User: The target is a histidine kinase from Pseudonocardiaceae: MTGFLRRTLRWINARPTRLRDPGAVFSQRREELEQVLHDGPALRASSLALELALISMSANDPSLRARIDTAQTGVQQMLDELRNLGERLYPPVLRSSGIESAVRTVAEKQRVLLTLDVLSGESDLITQSRACLLIADHLRSLRPGTAATVKVRGSRKFVRVSITHQVQDQPEPKRHWAVIRCG

The starting nanobody, numbered sequentially, is: QVQLVESGGGLVQAGGSLRLSCAASESISSFYSLGWFRQAPGPEREFVATILTRISKAYYRNSVKGRFTISRDNAKNTVYLQMNNMKPEDTAVYYCAAARSWATVAAELYDYWGQGTQVTVSS

Predicted structure:
């Protein structure tokens, strides 16, 4: 019984696990929500930060200036929180610099030791967004310091993703995969 | 690879006016913030003006408020700084700046910069 259970658990743990493809509709909704955060509360907080900074620049009572600086710090912290939330919904780097840069940025922020290999020339932006969100969500689930290898292979019809990483205190690496149909 | 090119700098008498232009290599409607900074002799670029493009709201350094106006022309991909009632302390190199995210008065939050144009105000 014990030997059978150990072999069975080792077999289950060694099997590649399918990554959750968010799908086109859900990925588009995440992008739209990020835009709402950016154009709504982040815009309003930026306006407040600008107003507070301009008020603080006036040569005035040091006590009042200290209170304005405290308020400015609070608004800046709110902006940082909104920016971080938006990036977790949809990495803005994906729109400006593509999937490779977006994945590297997520890994850097999560402190994942990333090896990245992207051969994806012809897939559309919606499919690349689905792949990027899938990879980013998984990388954010990893402990800081984890070494991970991410491979992306694309064609006109499919994007294949694999993620392999070591798990502390386990002899076998975890393997994850997805196939995303273009279109 | 956004490029910003300033023009319109030069010499002006105190009390005079000057209009700076900043031509962008891509549509300025893609930026969320467009601004002007200036650097007198010394290490620091100081904030002059910014416009939050989505709401067309402008913010100014207190010392230029009421004298300077930031504006834009999306069709020409150009940002302007109209400078009126100029003073010798306005003498500086003026830089155009743009950001794809909302920026504050902090120069480091702007992603793209021009090379600068000299403005000199004689007394």
């Amino acid at each position: 019984m014990t030997g059978f259970l150990r072999r069975t658990l080792r077999w289950i743990n060694a099997r590649p696990t399918r990554l959750r493809d968010p799908g086109a509709v859900f990925s588009q909704r995440r992008e739209e929500l990020e835009q709402v955060l950016h154009d709504g509360p982040a815009l309003r907080a930026s306006s407040l930060a600008l107003e507070l900074a301009l008020i603080s620049m006036s040569a005035n009572d040091p006590s009042l200036r200290a209170r304005i600086d405290t308020a400015q710090t609070g608004v800046q912290q709110m902006l940082d929180e909104l920016r971080n939330l938006g990036e977790r919904l949809y990495p803005p780097v994906l729109r400006s610099s593509g999937i490779e840069s977006a994945v590297r940025t997520v890994a850097e922020k999560q402190r994942v030791l990333l090896t990245l290999d992207v051969l994806s020339g012809e897939s559309d932006l919606i499919t690349q967004s689905r792949a990027c969100l899938l990879i980013a969500d998984h990388l954010r689930s990893l402990r800081p310091g984890t070494a991970a290898t991410v491979k992306v292979r694309g064609s006109r019809k499919f994007v294949r993703v694999s993620i392999t990483h070591q798990v502390q205190d386990q002899p076998e690496p975890k393997r994850h995969w997805a196939v995303i149909r273009c279109g | 690879q956004v490029q910003l090119v300033e023009s319109g700098g030069g010499l002006v008498q105190a009390g005079g006016s000057l209009r700076l232009s900043c031509a962008a290599s891509e549509s300025i409607s893609s930026f969320y913030s467009l601004g002007w900074f200036r650097q007198a002799p010394g290490p620091e670029r100081e904030f002059v003006a910014t416009i939050l493009t989505r709401i067309s709201k402008a913010y100014y350094r207190n010392s230029v408020k009421g004298r300077f106006t930031i504006s834009r022309d999306n069709a020409k991909n150009t940002v302007y700084l109209q400078m009126n009632n100029m003073k010798p302390e306005d003498t500086a190199v003026y830089y155009c700046a743009a950001a794809r995210s909302w920026a504050t008065v902090a120069a480091e939050l702007y992603d793209y910069w021009g090379q600068g144009t000299q403005v000199t105000v004689s007394s």

Reply: All structures and outcomes here are a model's predictions, plausible but not measured.

User: What would you expect from Arg54Lys/Ser101Lys in the binder?

Reply: Expect stronger binding, probably, so this becomes the current lead. In CDR2, Lys54 keeps the salt bridge to the target's Asp39. In CDR3, position 101 trades a hydrogen bond with the target's His38 for contact with its Arg83. Longer reach may help, though neither edit is tested alone.

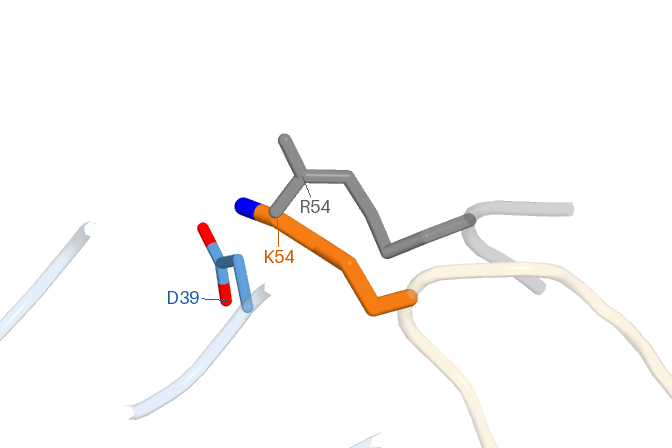
Arg54Lys beside Asp39, with the old side chain gray, the new one orange and target residues blue. Here and below, any dashes link polar atoms that lie close in one sampled model; the discussion ignores those that don't recur across predictions.

User: Does Lys57Phe/Arg100Tyr sacrifice binding strength?

Reply: Yes, the predicted loss is large. Lys57 in CDR2 and Arg100 in CDR3 only graze the target's Glu51 and Ser96, and the variant cannot be placed reliably. Such light contacts don't explain the drop.

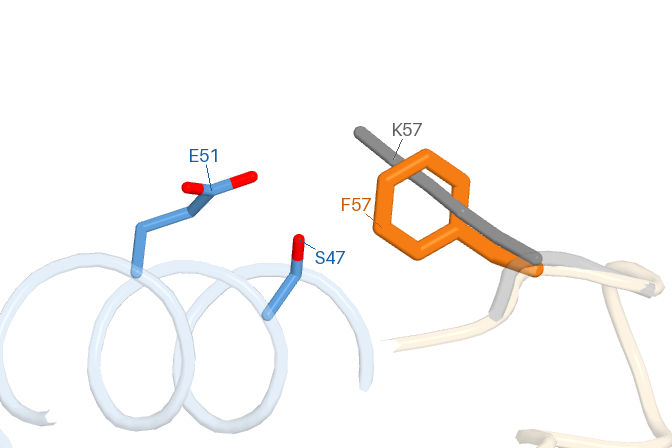
Lys57Phe laid onto the earlier pose, near the target's Ser47 and Glu51.

User: Is Tyr32Ile/Leu52Val something I'd regret ordering?

Reply: Probably; predicted binding gets worse. Tyr32 in CDR1 rests against the target's His38, and Leu52 in CDR2 against its Leu43, Ser47 and Leu50. The variant's pose is uncertain, but shorter, beta-branched side chains may fit these surfaces poorly.

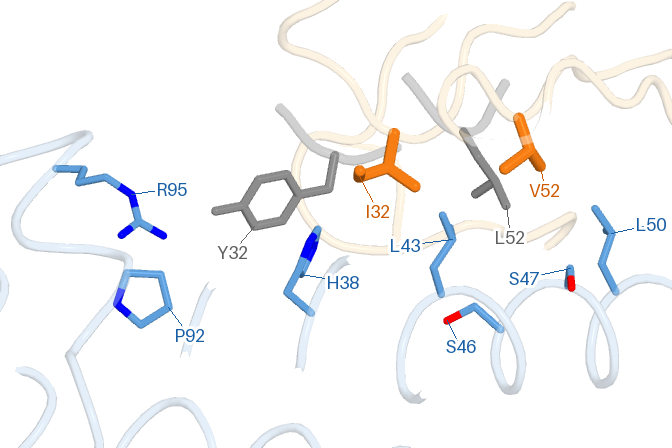
Tyr32Ile/Leu52Val with the target's His38, Leu43, Ser47 and Leu50.

User: Would Tyr32Met/Lys101Tyr count as affinity maturation?

Reply: Yes, predicted affinity rises, making this the current lead. Flexible Met32 keeps contact with the target's His38 and adds Ala42, Leu43 and Ser46. Tyr101 still meets the target's Arg83, but also lies against His38 and Ala42 and hydrogen-bonds to Glu34 and, through its backbone, Ser46.

The pose shifts too: the binder's Arg100 gains hydrogen bonds to the target's His38 and Ser96, while the binder's Trp102 loses its bonds to His38. Either edit could drive the gain.

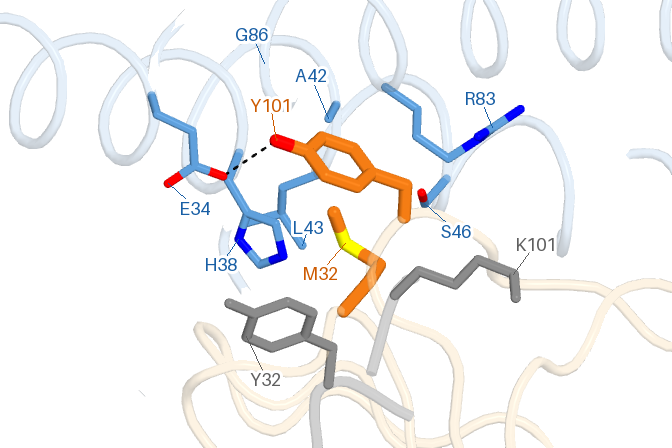
Tyr32Met/Lys101Tyr among the target's Glu34, His38, Ala42, Leu43, Ser46 and Arg83.

User: Is Leu52Ile/Tyr101Gln worse at binding than the current lead?

Reply: Yes, it is predicted to be far worse, with no dependable pose. Glutamine lacks the ring that spans the target's His38, Ala42 and Arg83, and isoleucine brings beta-branching back beside its Leu43. Either could hurt.

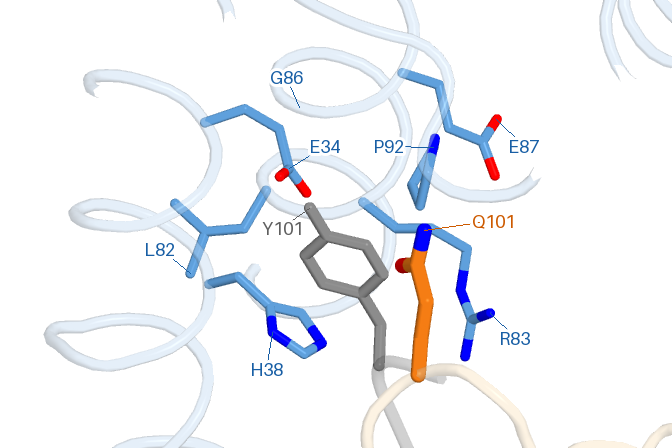
Tyr101Gln near the target's Glu34, His38 and Arg83.

User: What should I expect from Leu52Phe/Leu109Tyr?

Reply: Expect roughly unchanged binding, so the current lead stays. Phe52 keeps the target's Leu43 and Ser47 and adds Ser46, while the binder's Ala103 loses contact with the target's Ser46 and Leu50. Position 109 in CDR3 only skims the target's Gln76 either way. There seems to be room for a larger hydrophobe at 52.

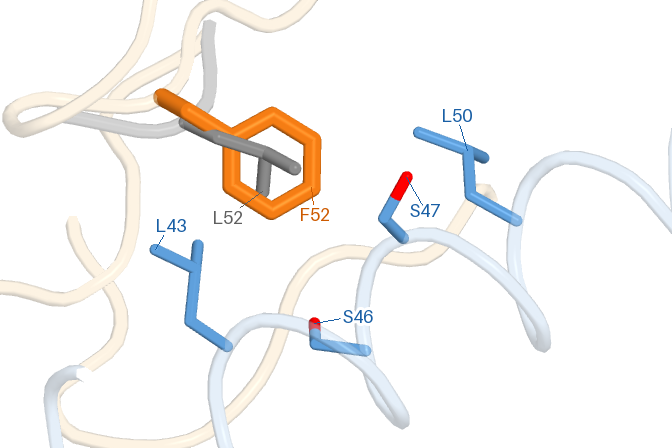
Leu52Phe against the target's Leu43, Ser46 and Ser47.

User: Does Tyr59Val/Tyr101Trp give up binding strength?

Reply: Yes, a great deal in the model, which finds no convincing pose. Tyr59 in CDR2 hydrogen-bonds to the target's Ser47 and covers Leu50, Glu51 and Leu54; valine has neither its hydroxyl nor its reach. Trp101 stays aromatic but is bulkier and may not reproduce the bond to the target's Glu34.

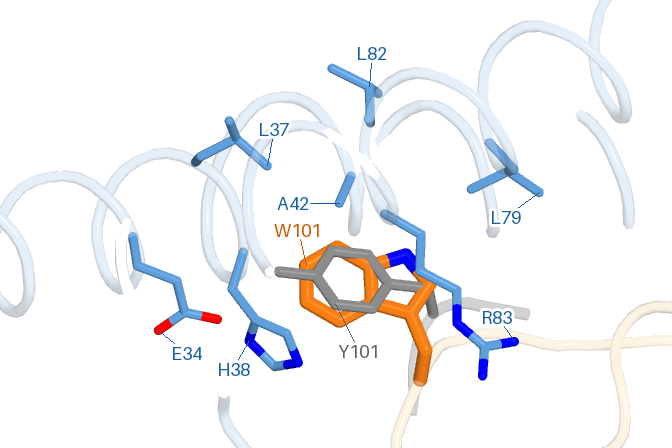
Tyr101Trp near the target's Glu34, His38, Ala42 and Arg83.

User: Would I regret ordering Arg100Trp/Tyr101His?

Reply: Probably; binding is predicted to weaken. Trp100 stays by the target's His38, Pro92 and Ser96 but loses the hydrogen bond to Ser96. His101 touches only the target's Pro92, abandoning all of tyrosine's contacts. The binder's Lys54 also loses its salt bridge.

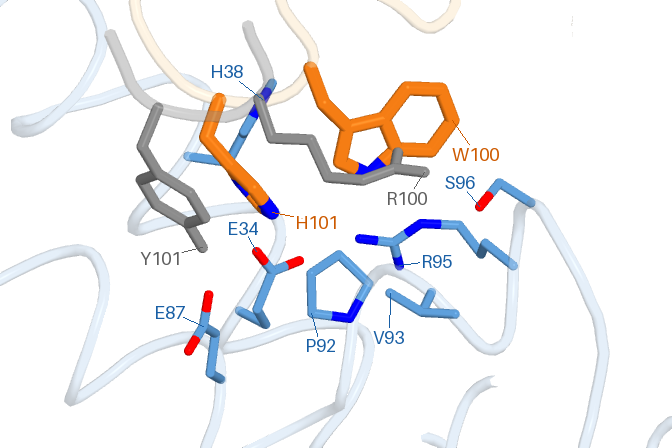
Arg100Trp/Tyr101His with the target's Glu34, His38, Pro92 and Ser96.

User: Is Tyr101Asn/Ala103Tyr an affinity-maturing change?

Reply: No, predicted affinity erodes sharply, and the pose is unresolved. Asparagine is probably too short to bridge the target's Glu34 and Arg83. Ala103 in CDR3 sits against the target's Ser46 and Leu50, where a ring may crowd the interface.

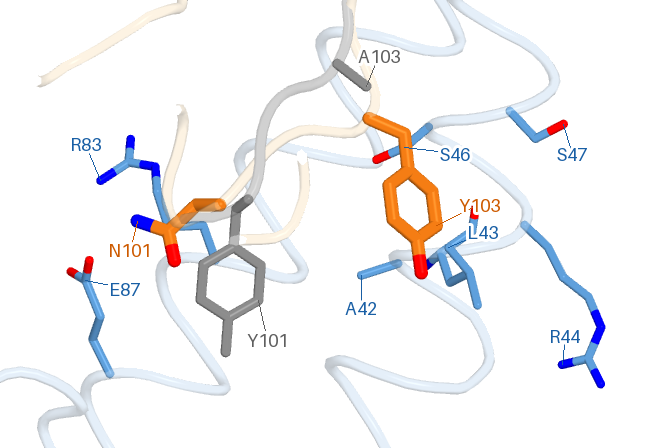
Tyr101Asn/Ala103Tyr laid onto the earlier pose, near the target's Ser46, Ser47 and Arg83.

User: Does Thr53Val/Trp102Gly bind worse than the current lead?

Reply: No, it is predicted to bind better and becomes the current lead. Position 53 in CDR2 has no lasting target contact before or after. Trp102 lay against the target's Gln76, Leu79 and Asp80; Gly102 instead makes a backbone hydrogen bond to Ser46.

The backbone bond from the binder's Tyr101 moves from the target's Ser46 to Arg83, and the binder's Thr104 gains a hydrogen bond to the target's Gln72. Glycine may let CDR3 settle more comfortably, although an indirect effect of Val53 remains possible.

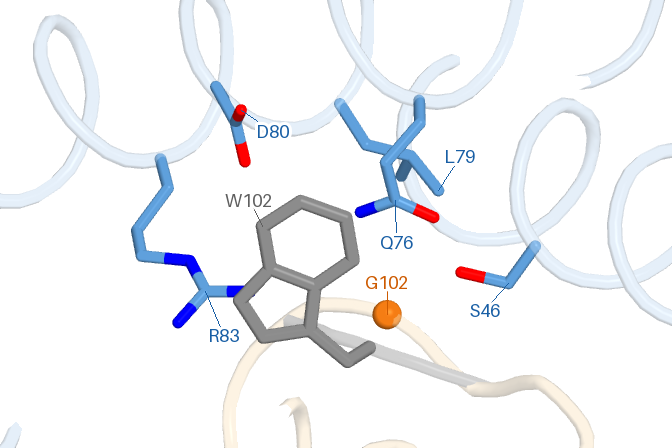
Trp102Gly with the target's Ser46, Gln76, Leu79 and Asp80.

User: What would you expect with Arg100Asp/Tyr101Ala?

Reply: Expect weaker binding, likely. Asp100 keeps the backbone bond to the target's His38 but loses Ser96. Ala101 retains the target's Arg83 while giving up Glu34, His38, Ala42 and Leu82. Both side chains look too short to preserve this network.

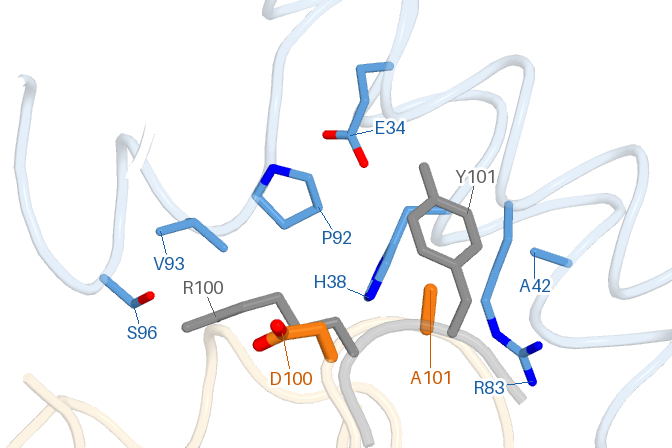
Arg100Asp/Tyr101Ala with the target's Glu34, His38, Arg83 and Ser96.

User: Does Met32Arg/Arg100Gln cost binding strength?

Reply: Yes, predicted strength falls. Arg32 gains hydrogen bonds to the target's His38 but leaves Ala42, and Gln100 loses the target's Pro92 and Ser96. Backbone bonds from the binder's Tyr101 and Gly102 also disappear, so the new polar contacts apparently don't compensate.

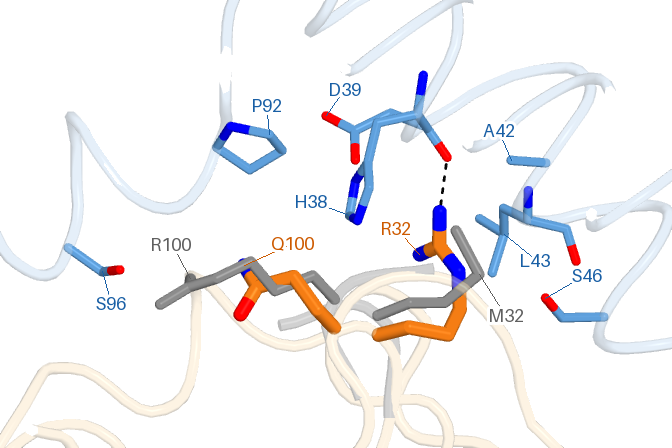
Met32Arg/Arg100Gln with the target's His38, Ala42, Pro92 and Ser96.

User: Is Ser30Arg/Tyr101Lys an order I'd regret?

Reply: Probably; predicted binding is much worse. Ser30 in CDR1 brushes the target's His38, whereas Arg30 finds no consistent partner. Lys101 touches only the target's Arg83, as it did earlier, suggesting that it cannot replace tyrosine's ring and hydroxyl.

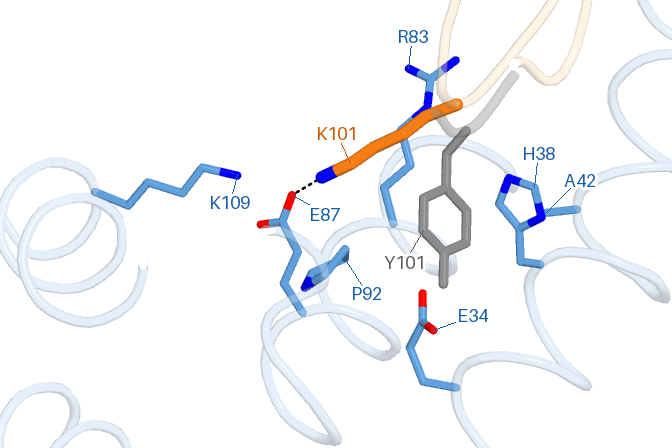
Tyr101Lys near the target's Glu34, His38, Ala42 and Arg83.

User: Would Arg100Glu/Ala103Gly mature affinity?

Reply: No, predicted affinity stays flat, and the current lead stands. Glu100 preserves arginine's contacts with the target's His38, Pro92 and Ser96, so positive charge seems unnecessary here. Gly103 loosens contact with the target's Leu50, while the binder's Thr104 trades the target's Gln72 for Ala49.

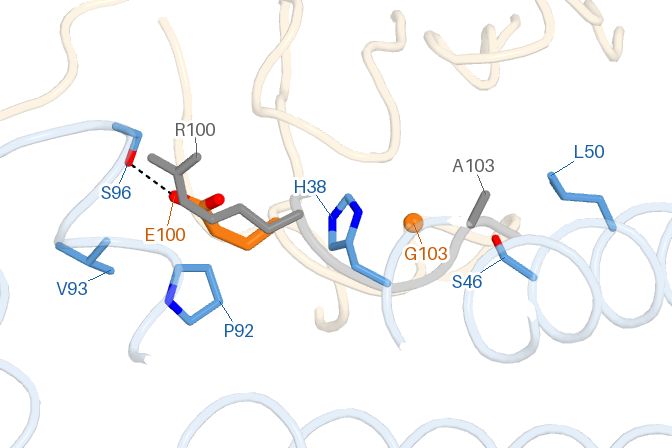
Arg100Glu/Ala103Gly with the target's His38, Leu50, Pro92 and Ser96.

User: Is Lys54Arg/Tyr112Phe a worse binder than the current lead?

Reply: No, they're comparable in the predictions, and neither edit is kept. Arg54 matches lysine's contact with the target's Leu43 and salt bridge to Asp39. Position 112 in CDR3 loses only a glancing touch on the target's Val93. This hints that Ser101Lys mattered more in the first trial, though the background differs.

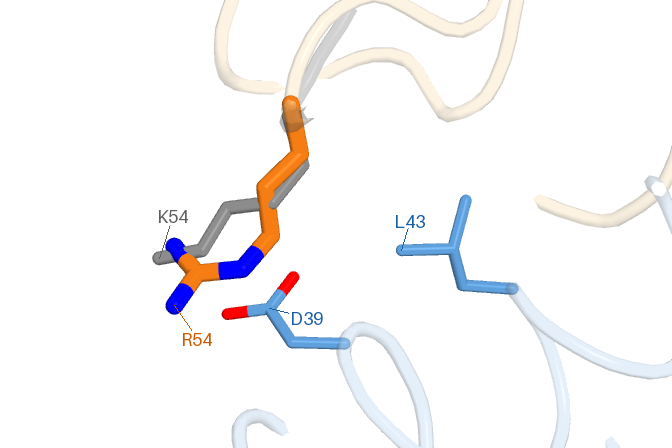
Lys54Arg beside the target's Asp39 and Leu43.

User: What should I expect from Ala103Phe/Thr104Gly?

Reply: Expect far weaker binding. Phe103 keeps the target's Leu50 and adds Ser46, but Gly104 loses the hydrogen bond to Gln72. In CDR2, Leu52 loses the target's Leu50, and Tyr59 loses its Ser47 and Glu51. The new ring may push CDR2 away.

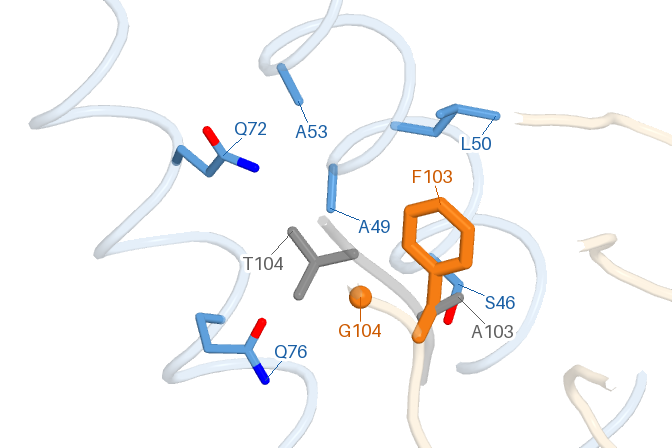
Ala103Phe/Thr104Gly with the target's Ser46, Leu50 and Gln72.

User: Which design comes out best?

Reply: The one carrying Tyr32Met/Thr53Val/Arg54Lys/Ser101Tyr/Trp102Gly. It is predicted to bind far better than the start, with moderate confidence in the interface.

Its sequence is: QVQLVESGGGLVQAGGSLRLSCAASESISSFMSLGWFRQAPGPEREFVATILVKISKAYYRNSVKGRFTISRDNAKNTVYLQMNNMKPEDTAVYYCAAARYGATVAAELYDYWGQGTQVTVSS

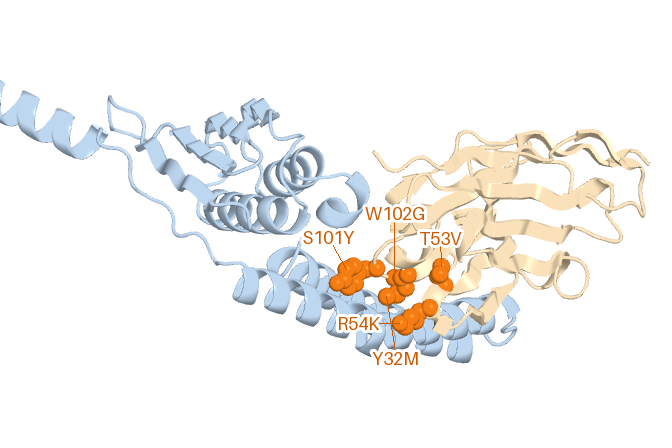
The final complex, with the target pale blue, the binder pale orange and the changed side chains as orange spheres.

User: What does this target want from a binder?

Reply: The predictions favor a CDR3 with tyrosine at 101, spanning the target's Glu34, His38, Ala42 and Arg83, followed by glycine at 102 and a small residue at 103. At 100, arginine or glutamate can hydrogen-bond to the target's Ser96.

Along the target's helix from His38 to Leu54, they favor binder methionine at 32, leucine or phenylalanine at 52 and tyrosine at 59, with lysine or arginine at 54 to pair with the target's Asp39.

They argue against replacing the binder's Tyr101, putting aromatics at 100 or 103, or beta-branching at 52. Every edit came paired with another, so these preferences remain inferences.